# Reading the interface between a minibinder and a GNAT acetyltransferase

The target, a GNAT-family acetyltransferase from Alphaproteobacteria, has this sequence: MSCTYRLAKQRDGEACARIIQDWATETPWLGPVNSFEQLVEFWAGCLHNVETSWVAEVDGKVVGFCVREDDNLSGLYVARGFRDLGIGKQLLDLAKEDRDWITVWAYDENPRAREFYRREGCVEISREVEEDTRLIDVEHRWTRSK

The starting design, a 73-residue minibinder, has this sequence: FRSVMSLLKLRYIYEQKLEKTDDPEAVFIEFFKTARRRGHSYDMIMNVFRVLSPYYPGAEELVERLVEEDKRQ

Predicted complex (target, then binder):
């Protein structure tokens, strides 16, 4: 299985939306999310405006992506069936390349994400309860070693 | 800044408010202030407004004004 990586393009919005929708479907604690069409519109706009986004491709299909805004990793997602193959780590490493530190938030209810970030050298630095959803969001930070 | 998923959840909640309101501008202002207090970036918030602008005329102009005002403070 050969995986390649490139900067995201606006046309990747549909593939990104599919990955998110599939994750939301398998994630009951997350609650309701926007329709598939609304997700496509959002991600196409996001990828148009954010220059530090990457996608992972296998056989010409987008199977993972991440979005970084300055020092904040705003999202990192890998399609079901492609997890635990090192794709998340490679996307994270791309996001780290020109930074001395990265901040990323993961919900407390998402143990896979929290374990992944811990394994990749992030430490928890804060927590906040989202008033509207009552979900606990956990801030993690990775800092380059010297 | 917070995750995109956190912003999408907030958008879902506020879209339901928009469907029920007599004053969409007030709901958009509340959304903007809540998203900023939560730590979402201007670029991501502006993206939400742009996606909604075909359904709510003036939303894109509103967010540009709100961003400029927020940066002055």
């Amino acid at each position: 299985m050969s995986c390649t990586y490139r900067l995201a393009k606006q046309r990747d919005g549909e593939a990104c939306a599919r990955i998110i929708q599939d994750w939301a479907t398998e994630t009951p604690w997350l609650g309701p999310v926007n329709s598939f069409e609304q997700l496509v519109e959002f991600w196409a706009g996001c990828l148009h405006n954010v220059e530090t986004s990457w996608v992972a491709e296998v056989d010409g299909k987008v199977v993972g992506f991440c979005v970084r805004e300055d020092d904040n990793l705003s999202g990192l997602y890998v399609a079901r069936g492609f997890r635990d193959l090192g794709i998340g780590k490679q996307l994270l490493d791309l996001a780290k390349e020109d930074r001395d530190w990265i901040t990323v938030w993961a919900y407390d209810e998402n143990p896979r994400a929290r374990e992944f970030y811990r394994r990749e050298g992030c430490v928890e630095i804060s927590r906040e309860v989202e008033e509207d959803t009552r979900l606990i969001d956990v801030e993690h930070r990775w800092t380059r070693s010297k | 800044f917070r995750s995109v998923m956190s912003l999408l959840k907030l958008r879902y909640i506020y879209e339901q408010k928009l469907e029920k309101t007599d004053d969409p501008e007030a709901v958009f202002i509340e959304f903007f202030k809540t998203a900023r207090r939560r730590g979402h970036s201007y670029d991501m918030i502006m993206n939400v407004f742009r996606v909604l602008s075909p359904y709510y005329p003036g939303a894109e102009e509103l967010v540009e004004r709100l961003v400029e005002e927020d940066k002055r403070q």

The target site combines hydrophobic helix residues (I20, W23, L30, F42, W43), strand residues (N72, S74, W105) and an acidic patch (E128, E130, D132, D137). The binder meets it with its N-terminal loop and first helix, plus parts of its second and third helices.

Every structure and outcome here is a computational prediction, and none comes from an assay. Each mutant changes the binder and is compared with the working design, the best so far.

## 1. S6→D + L8→M

Binder S6 hydrogen-bonds to target E130, and binder L8 packs against target F42. Is predicted binding increased, decreased or unchanged by S6→D + L8→M?

Result: Decreased. M8 keeps target F42 and adds N34, but D6 loses the hydrogen bond and sits near target D137. Repulsion between these acids is a plausible cause, though neither change is tested alone.

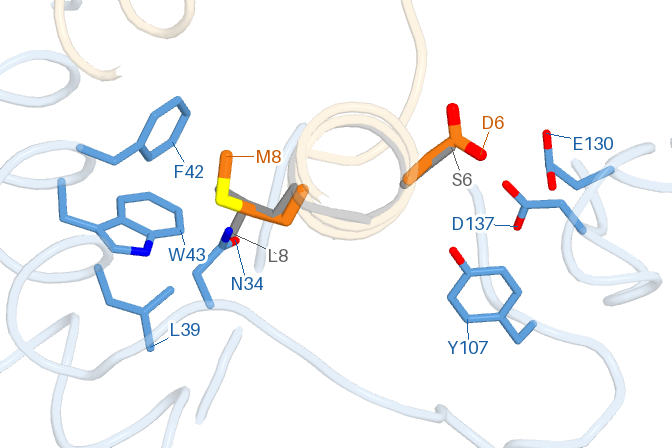
S6→D + L8→M near target F42, E130 and D137, with old side chains gray, new ones orange and target residues blue. In every panel, a dashed line is a polar contact in that particular model; only those that persist from model to model count as bonds in the text.

## 2. L10→H + R11→H

Binder L10 grazes target D132, and binder R11 lies against target N34 and Q38. What is the expected effect of L10→H + R11→H?

Result: It is expected to diminish binding. H10 contacts target E130 and D132, and H11 hydrogen-bonds to target N34. Binder F1 loses its hold on target N72 and W105, and binder R2 its salt bridge to target E130, which may outweigh the gains.

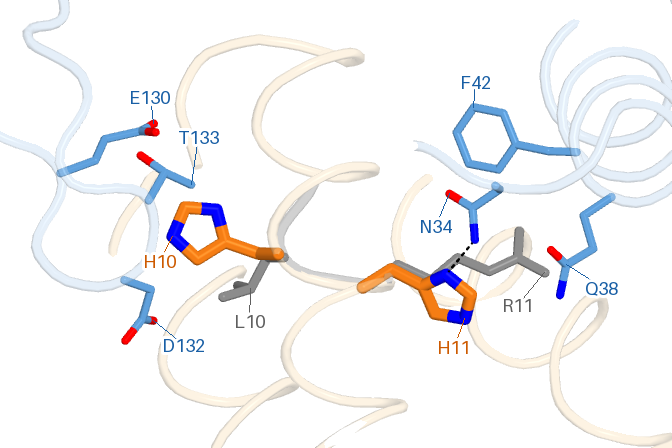
L10→H + R11→H with target N34, Q38, E130 and D132.

## 3. L8→Q + E15→D

Binder L8 rests on target F42, and binder E15 hydrogen-bonds to target N34 and Q38. Is L8→Q + E15→D predicted to bind more strongly or more weakly than the working design?

Result: More strongly, and it becomes the working design. Q8 still packs against target F42, while the shorter D15 bonds only to target N34. These contacts do not explain the gain, and neither change can take sole credit.

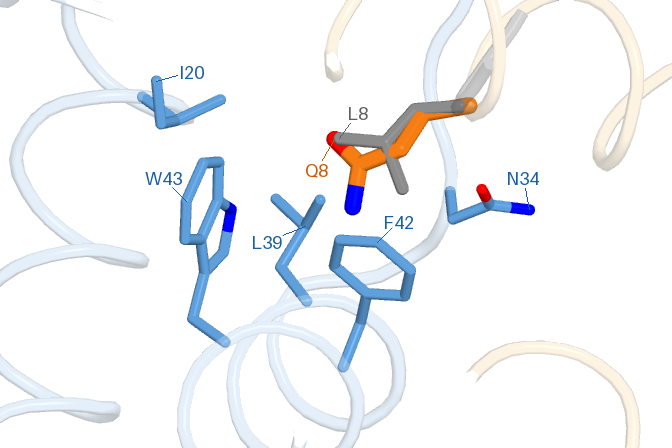
L8→Q with target L39, F42 and W43.

## 4. F1→G + R2→G

Binder F1 contacts target E69 and N72, and its backbone hydrogen-bonds to target W105. Binder R2 lies against target W105 and forms salt bridges with E128, E130 and D137. In the model, does F1→G + R2→G tighten or loosen the complex?

Result: It loosens the complex greatly. The binder shifts, both glycines make only glancing contacts, and binder V4 leaves target F42, W43 and S74. At least one of the removed side chains probably anchors the N-terminus.

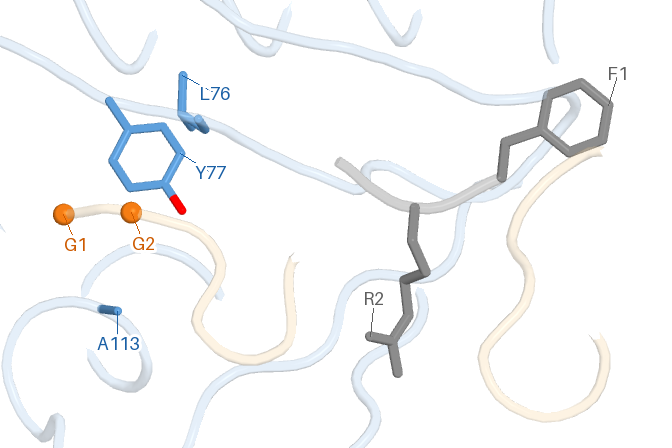
F1→G + R2→G near target L76, Y77 and A113, with the old binder laid onto the new pose.

## 5. R2→G + V4→I

Binder R2 pairs with the target's acidic patch. Binder V4 packs against target F42, W43 and S74, with a backbone-to-backbone hydrogen bond to S74. What does R2→G + V4→I do to predicted affinity?

Result: It lowers it. The binder moves, the salt bridges of R2 vanish, and I4 settles against target S74 and G75, away from the aromatic pair. Lost charge pairing, extra bulk or both could be responsible.

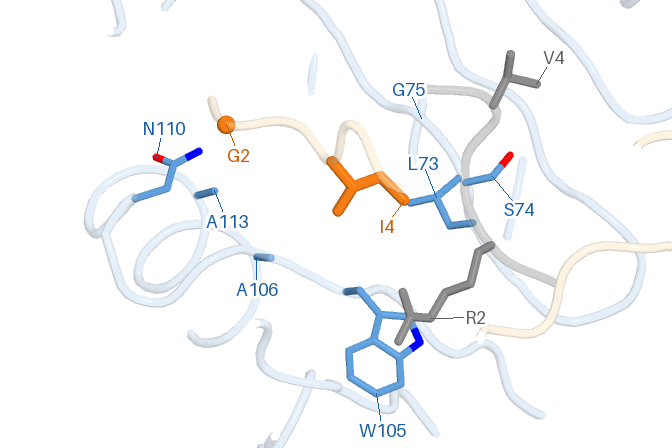
R2→G + V4→I near target S74, G75 and N110, with the old binder laid onto the new pose.

## 6. R2→N + S3→T

Binder R2 contacts target W105 and the acidic patch, while binder S3 only brushes target S74, W105 and D137. Is predicted binding increased, decreased or unchanged by R2→N + S3→T?

Result: Decreased. In a shifted pose, N2 hydrogen-bonds to target V78 and N110, and T3 to target L76 and Y117. These new bonds apparently cannot make up for the original anchoring.

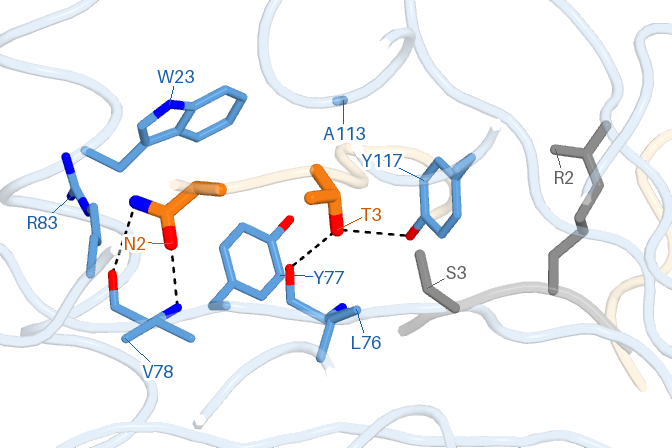
R2→N + S3→T near target L76, V78 and Y117, with the old binder laid onto the new pose.

## 7. L7→R

Binder L7, in the first helix, packs against target F42. What is the expected effect of L7→R?

Result: It is expected to diminish binding sharply, and no reliable bound structure emerges. A long, charged side chain probably fits poorly where leucine covers an aromatic ring.

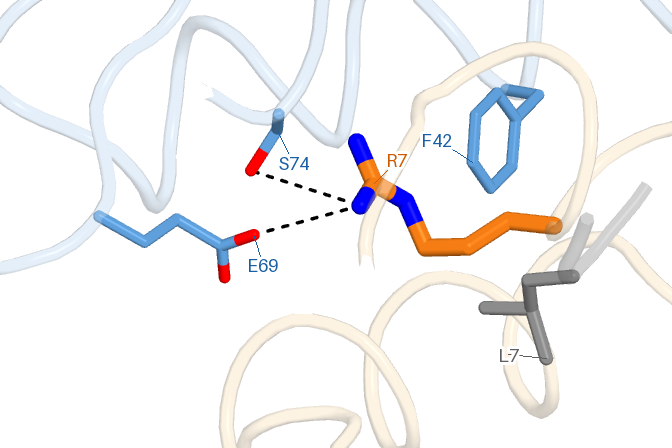
L7→R with target F42, E69 and S74.

## 8. R2→N + M5→R

Binder R2 pairs with the target's acids, and binder M5 packs against target I20, W23 and L30. Is R2→N + M5→R predicted to be a stronger or weaker binder?

Result: Much weaker, with no trustworthy placement on the target. The mutant removes a charge from an acidic neighbourhood and introduces one in a hydrophobic neighbourhood, and either could hurt.

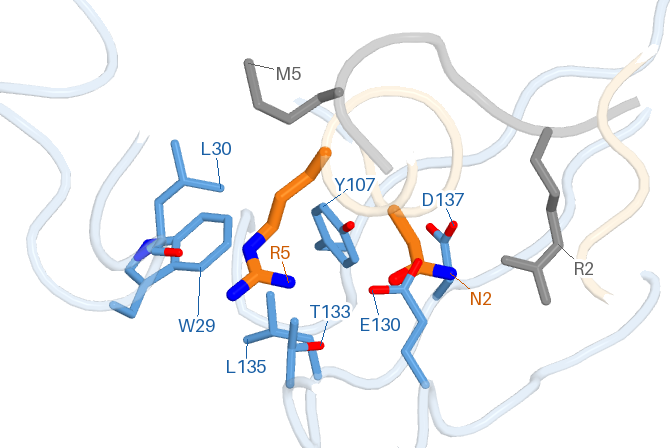
R2→N + M5→R near target L30, E130 and D137, with the mutant laid onto the earlier design's pose.

## 9. F1→G + I13→L

Binder F1 touches target E69 and N72 and bonds through its backbone to W105. Binder I13 rests on target D132. In the model, does F1→G + I13→L tighten or loosen the complex?

Result: It tightens the complex, and both changes enter the working design. G1 keeps the backbone bond, L13 keeps target D132, and binder R2 gains a backbone hydrogen bond to target N72. Which change helps is unresolved, but the phenylalanine is dispensable here, pointing to R2→G as the likelier problem in mutant 4.

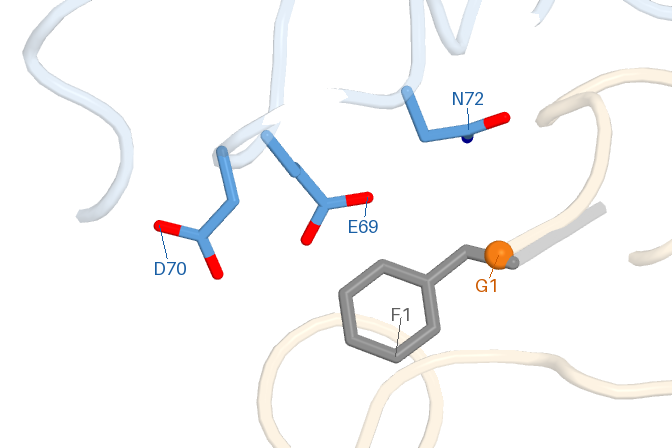
F1→G with target E69, D70 and N72.

## 10. V4→Q + M44→Y

Binder V4 sits against target F42, W43 and S74. Binder M44, in the third helix, contacts target C46 and E69. What does V4→Q + M44→Y do to predicted affinity?

Result: It lowers it greatly, leaving no dependable model of the complex. Glutamine may be too long and polar for the valine's niche, or tyrosine too bulky for the methionine's.

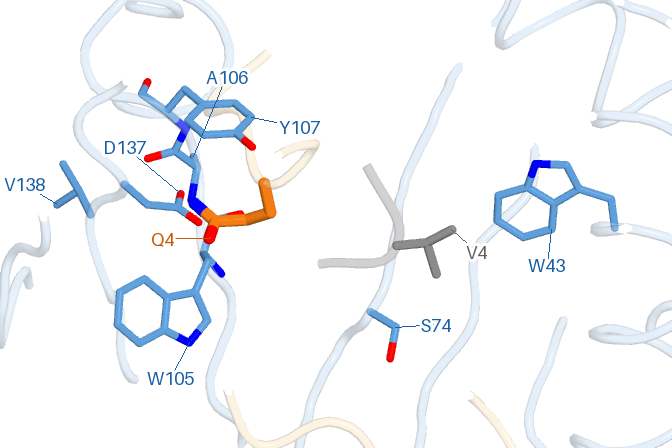
V4→Q near target W43, S74 and W105, with the mutant laid onto the earlier design's pose.

## 11. M5→W + S6→F

Binder M5 packs against target W23 and L30, and binder S6 hydrogen-bonds to target E130. Is predicted binding increased, decreased or unchanged by M5→W + S6→F?

Result: Greatly decreased. W5 touches target I20, W23, A24 and L30, and F6 lies against target E130, D132 and T133. However, the serine's hydrogen bond disappears, as do binder R2's salt bridges to target E130 and D137. The two rings may crowd out these polar interactions.

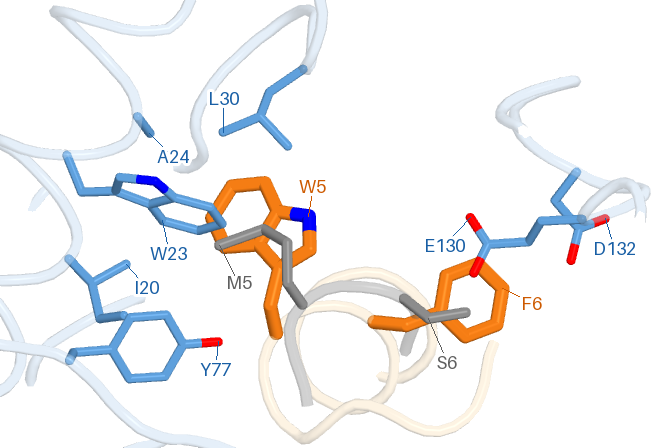
M5→W + S6→F with target W23, L30, E130 and D132.

## 12. R38→K + V48→A

Binder R38, in the second helix, lies against target E130 and forms a salt bridge with D132. Binder V48, in the third, packs against target F42. What is the expected effect of R38→K + V48→A?

Result: It is expected to diminish binding. K38 forms salt bridges with both acids, whereas A48 hardly reaches target F42. Lost hydrophobic packing is the likelier explanation, though it is not isolated.

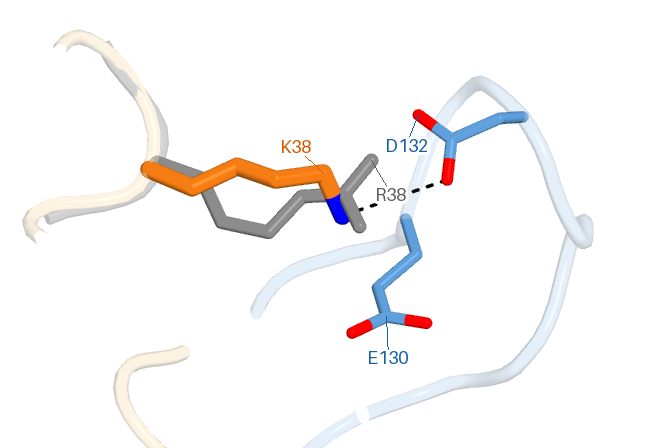
R38→K with target E130 and D132.

## 13. R2→M

Binder R2 contacts target N72 and W105 and forms salt bridges with E128, E130 and D137. Is R2→M predicted to be a stronger or weaker binder?

Result: Much weaker. The binder shifts, M2 lands on target F116, and binder V4 leaves target F42 and W43. This single change suggests that a long side chain is not enough, and that arginine's charged tip helps hold the pose.

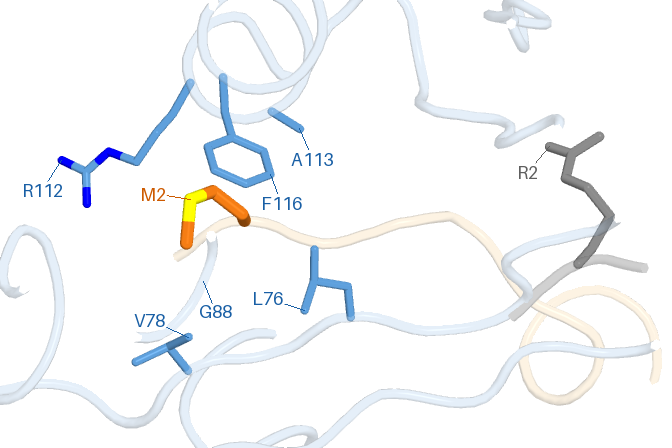
R2→M near target A113 and F116, with the old binder laid onto the new pose.

## 14. L10→E

Binder L10 makes only slight contact with target D132. In the model, does L10→E tighten or loosen the complex?

Result: It loosens the complex. E10 has no persistent target contact, so the contacts say little about why. Added negative charge near the acidic patch may cost something, or leucine may support the binder's own fold.

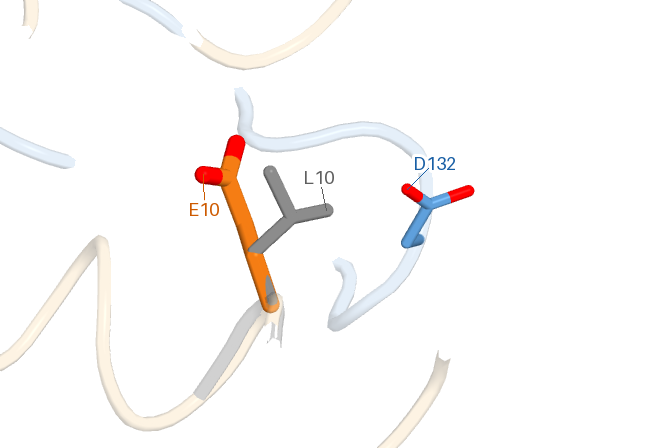
L10→E with target D132.

## 15. R11→M

Binder R11, in the first helix, lies against target N34. What does R11→M do to predicted affinity?

Result: It raises it, and the change joins the working design. M11 keeps target N34 and reaches F42. Binder Q8 gains contact with target L39 and a hydrogen bond to W43, although binder K9 and D15 each lose a hydrogen bond. A flexible, nonpolar side chain probably covers target F42 better than arginine or the histidine of mutant 2.

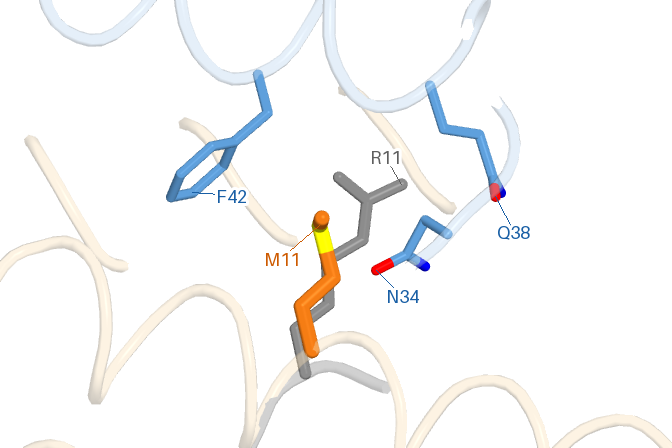
R11→M with target N34, Q38 and F42.

## 16. R2→V + M5→R

Binder R2 rests on target W105 and bonds through its backbone to N72. Binder M5 packs against target I20, W23, L30 and Y77. Is predicted binding increased, decreased or unchanged by R2→V + M5→R?

Result: Greatly decreased. V2 retains only the backbone bond. R5 turns toward target W105 and Y107 and forms a salt bridge with D137, while binder V4 and S6 lose hydrogen bonds. The new salt bridge seems a poor trade for these losses and the vacated hydrophobic patch.

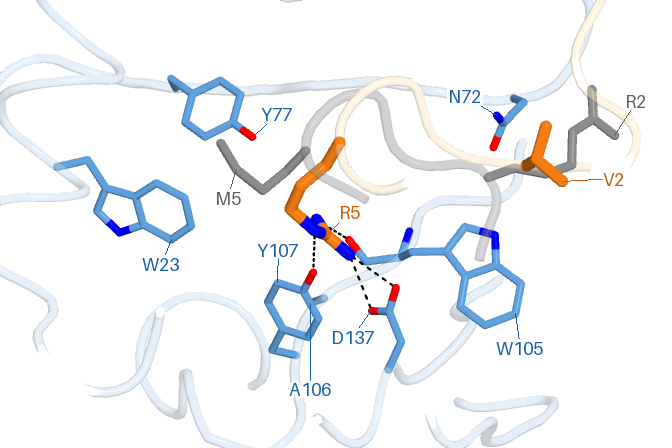
R2→V + M5→R with target W23, N72, W105 and D137.

## 17. R38→E

Binder R38 forms salt bridges with target E130 and D132. What is the expected effect of R38→E?

Result: It is expected to have essentially no effect, and the working design keeps R38. E38 hydrogen-bonds to the backbone of target E131 despite their like charges, and binder R37 gains a salt bridge to E131. That neighbour may compensate, or the original bridges may contribute little.

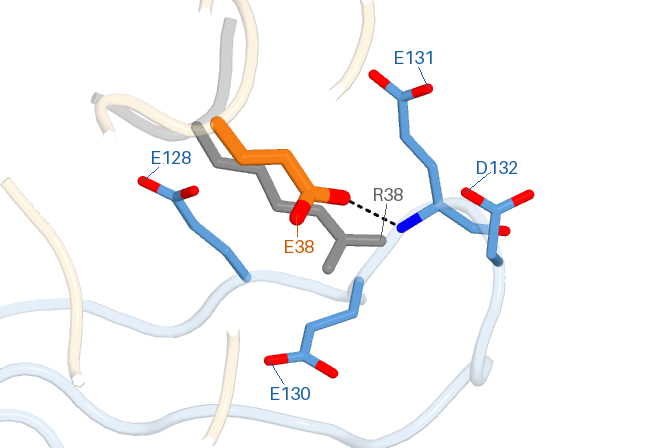
R38→E with target E130, E131 and D132.

## 18. V48→Y

Binder V48 packs against target F42. Is V48→Y predicted to be a stronger or weaker binder?

Result: Much weaker. Despite its size, Y48 scarcely meets target F42, and binder Q8 loses that contact too. Taken with the alanine of mutant 12, this suggests a space suited to valine's size.

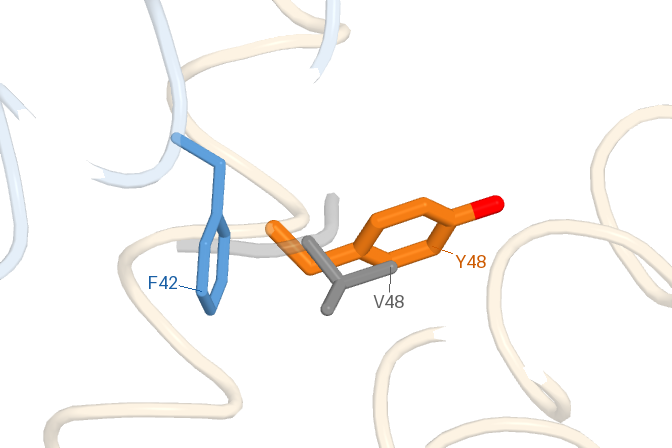
V48→Y with target F42.

## 19. R2→E

Binder R2 contacts target W105 and N72, beside the acidic patch. In the model, does R2→E tighten or loosen the complex?

Result: It loosens the complex greatly. The binder shifts, placing E2 against target G88 and F116 and near the like charge of D84. Binder V4 loses target F42, W43 and S74. Glutamate is probably repelled from the region that arginine suits.

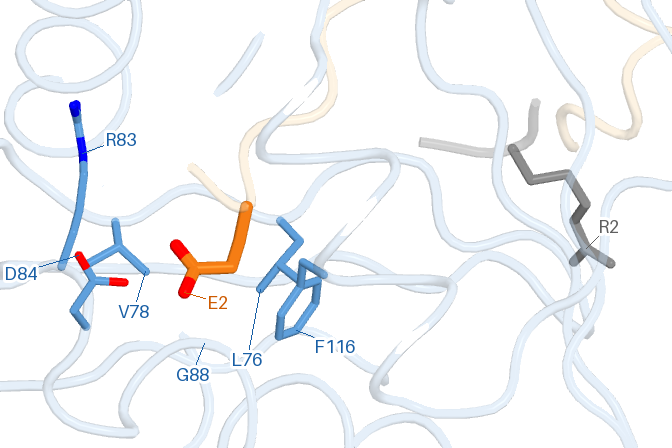
R2→E near target D84, G88 and F116, with the old binder laid onto the new pose.

## What this target wants from a binder

The best design overall is mutant 15, which carries F1→G + L8→Q + R11→M + I13→L + E15→D. It is predicted to bind far better than the starting design, with a confidently modelled interface.

Its sequence is: GRSVMSLQKLMYLYDQKLEKTDDPEAVFIEFFKTARRRGHSYDMIMNVFRVLSPYYPGAEELVERLVEEDKRQ

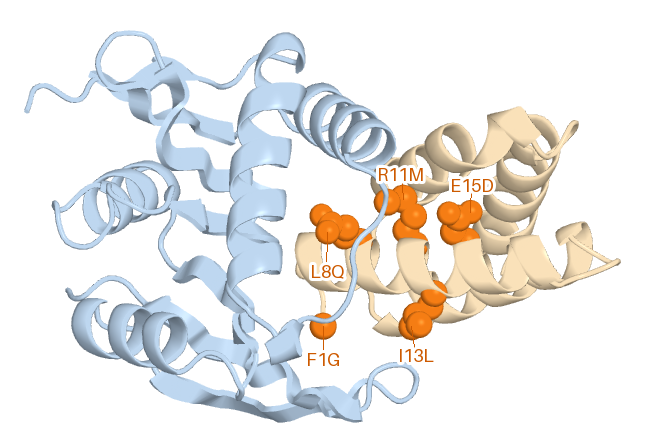
The final complex, with the target pale blue, the binder pale orange and side chains that differ from the start as orange spheres.

The predictions favor arginine at binder position 2, beside target W105 and the acidic patch. Every mutant replacing it fares worse, often in a shifted pose, even though its salt bridges are not seen in the final model. Binder position 1 can be glycine, and the charge at position 38 matters little.

They also favor well-fitted nonpolar side chains around target F42: binder V4, L7, M11 and V48, with the polar Q8 alongside to hydrogen-bond to target W43. Binder M5 suits the patch around target W23 and L30, and the small S6 suits target E130, although the evidence for positions 4, 5 and 6 comes only from paired changes.

The predictions argue against acids at binder positions 2, 6 and 10, arginine at 5 or 7, and large aromatic rings at 5, 6 or 48. Extra contacts tend not to pay when they come at the expense of the N-terminal anchor or the packing around target F42.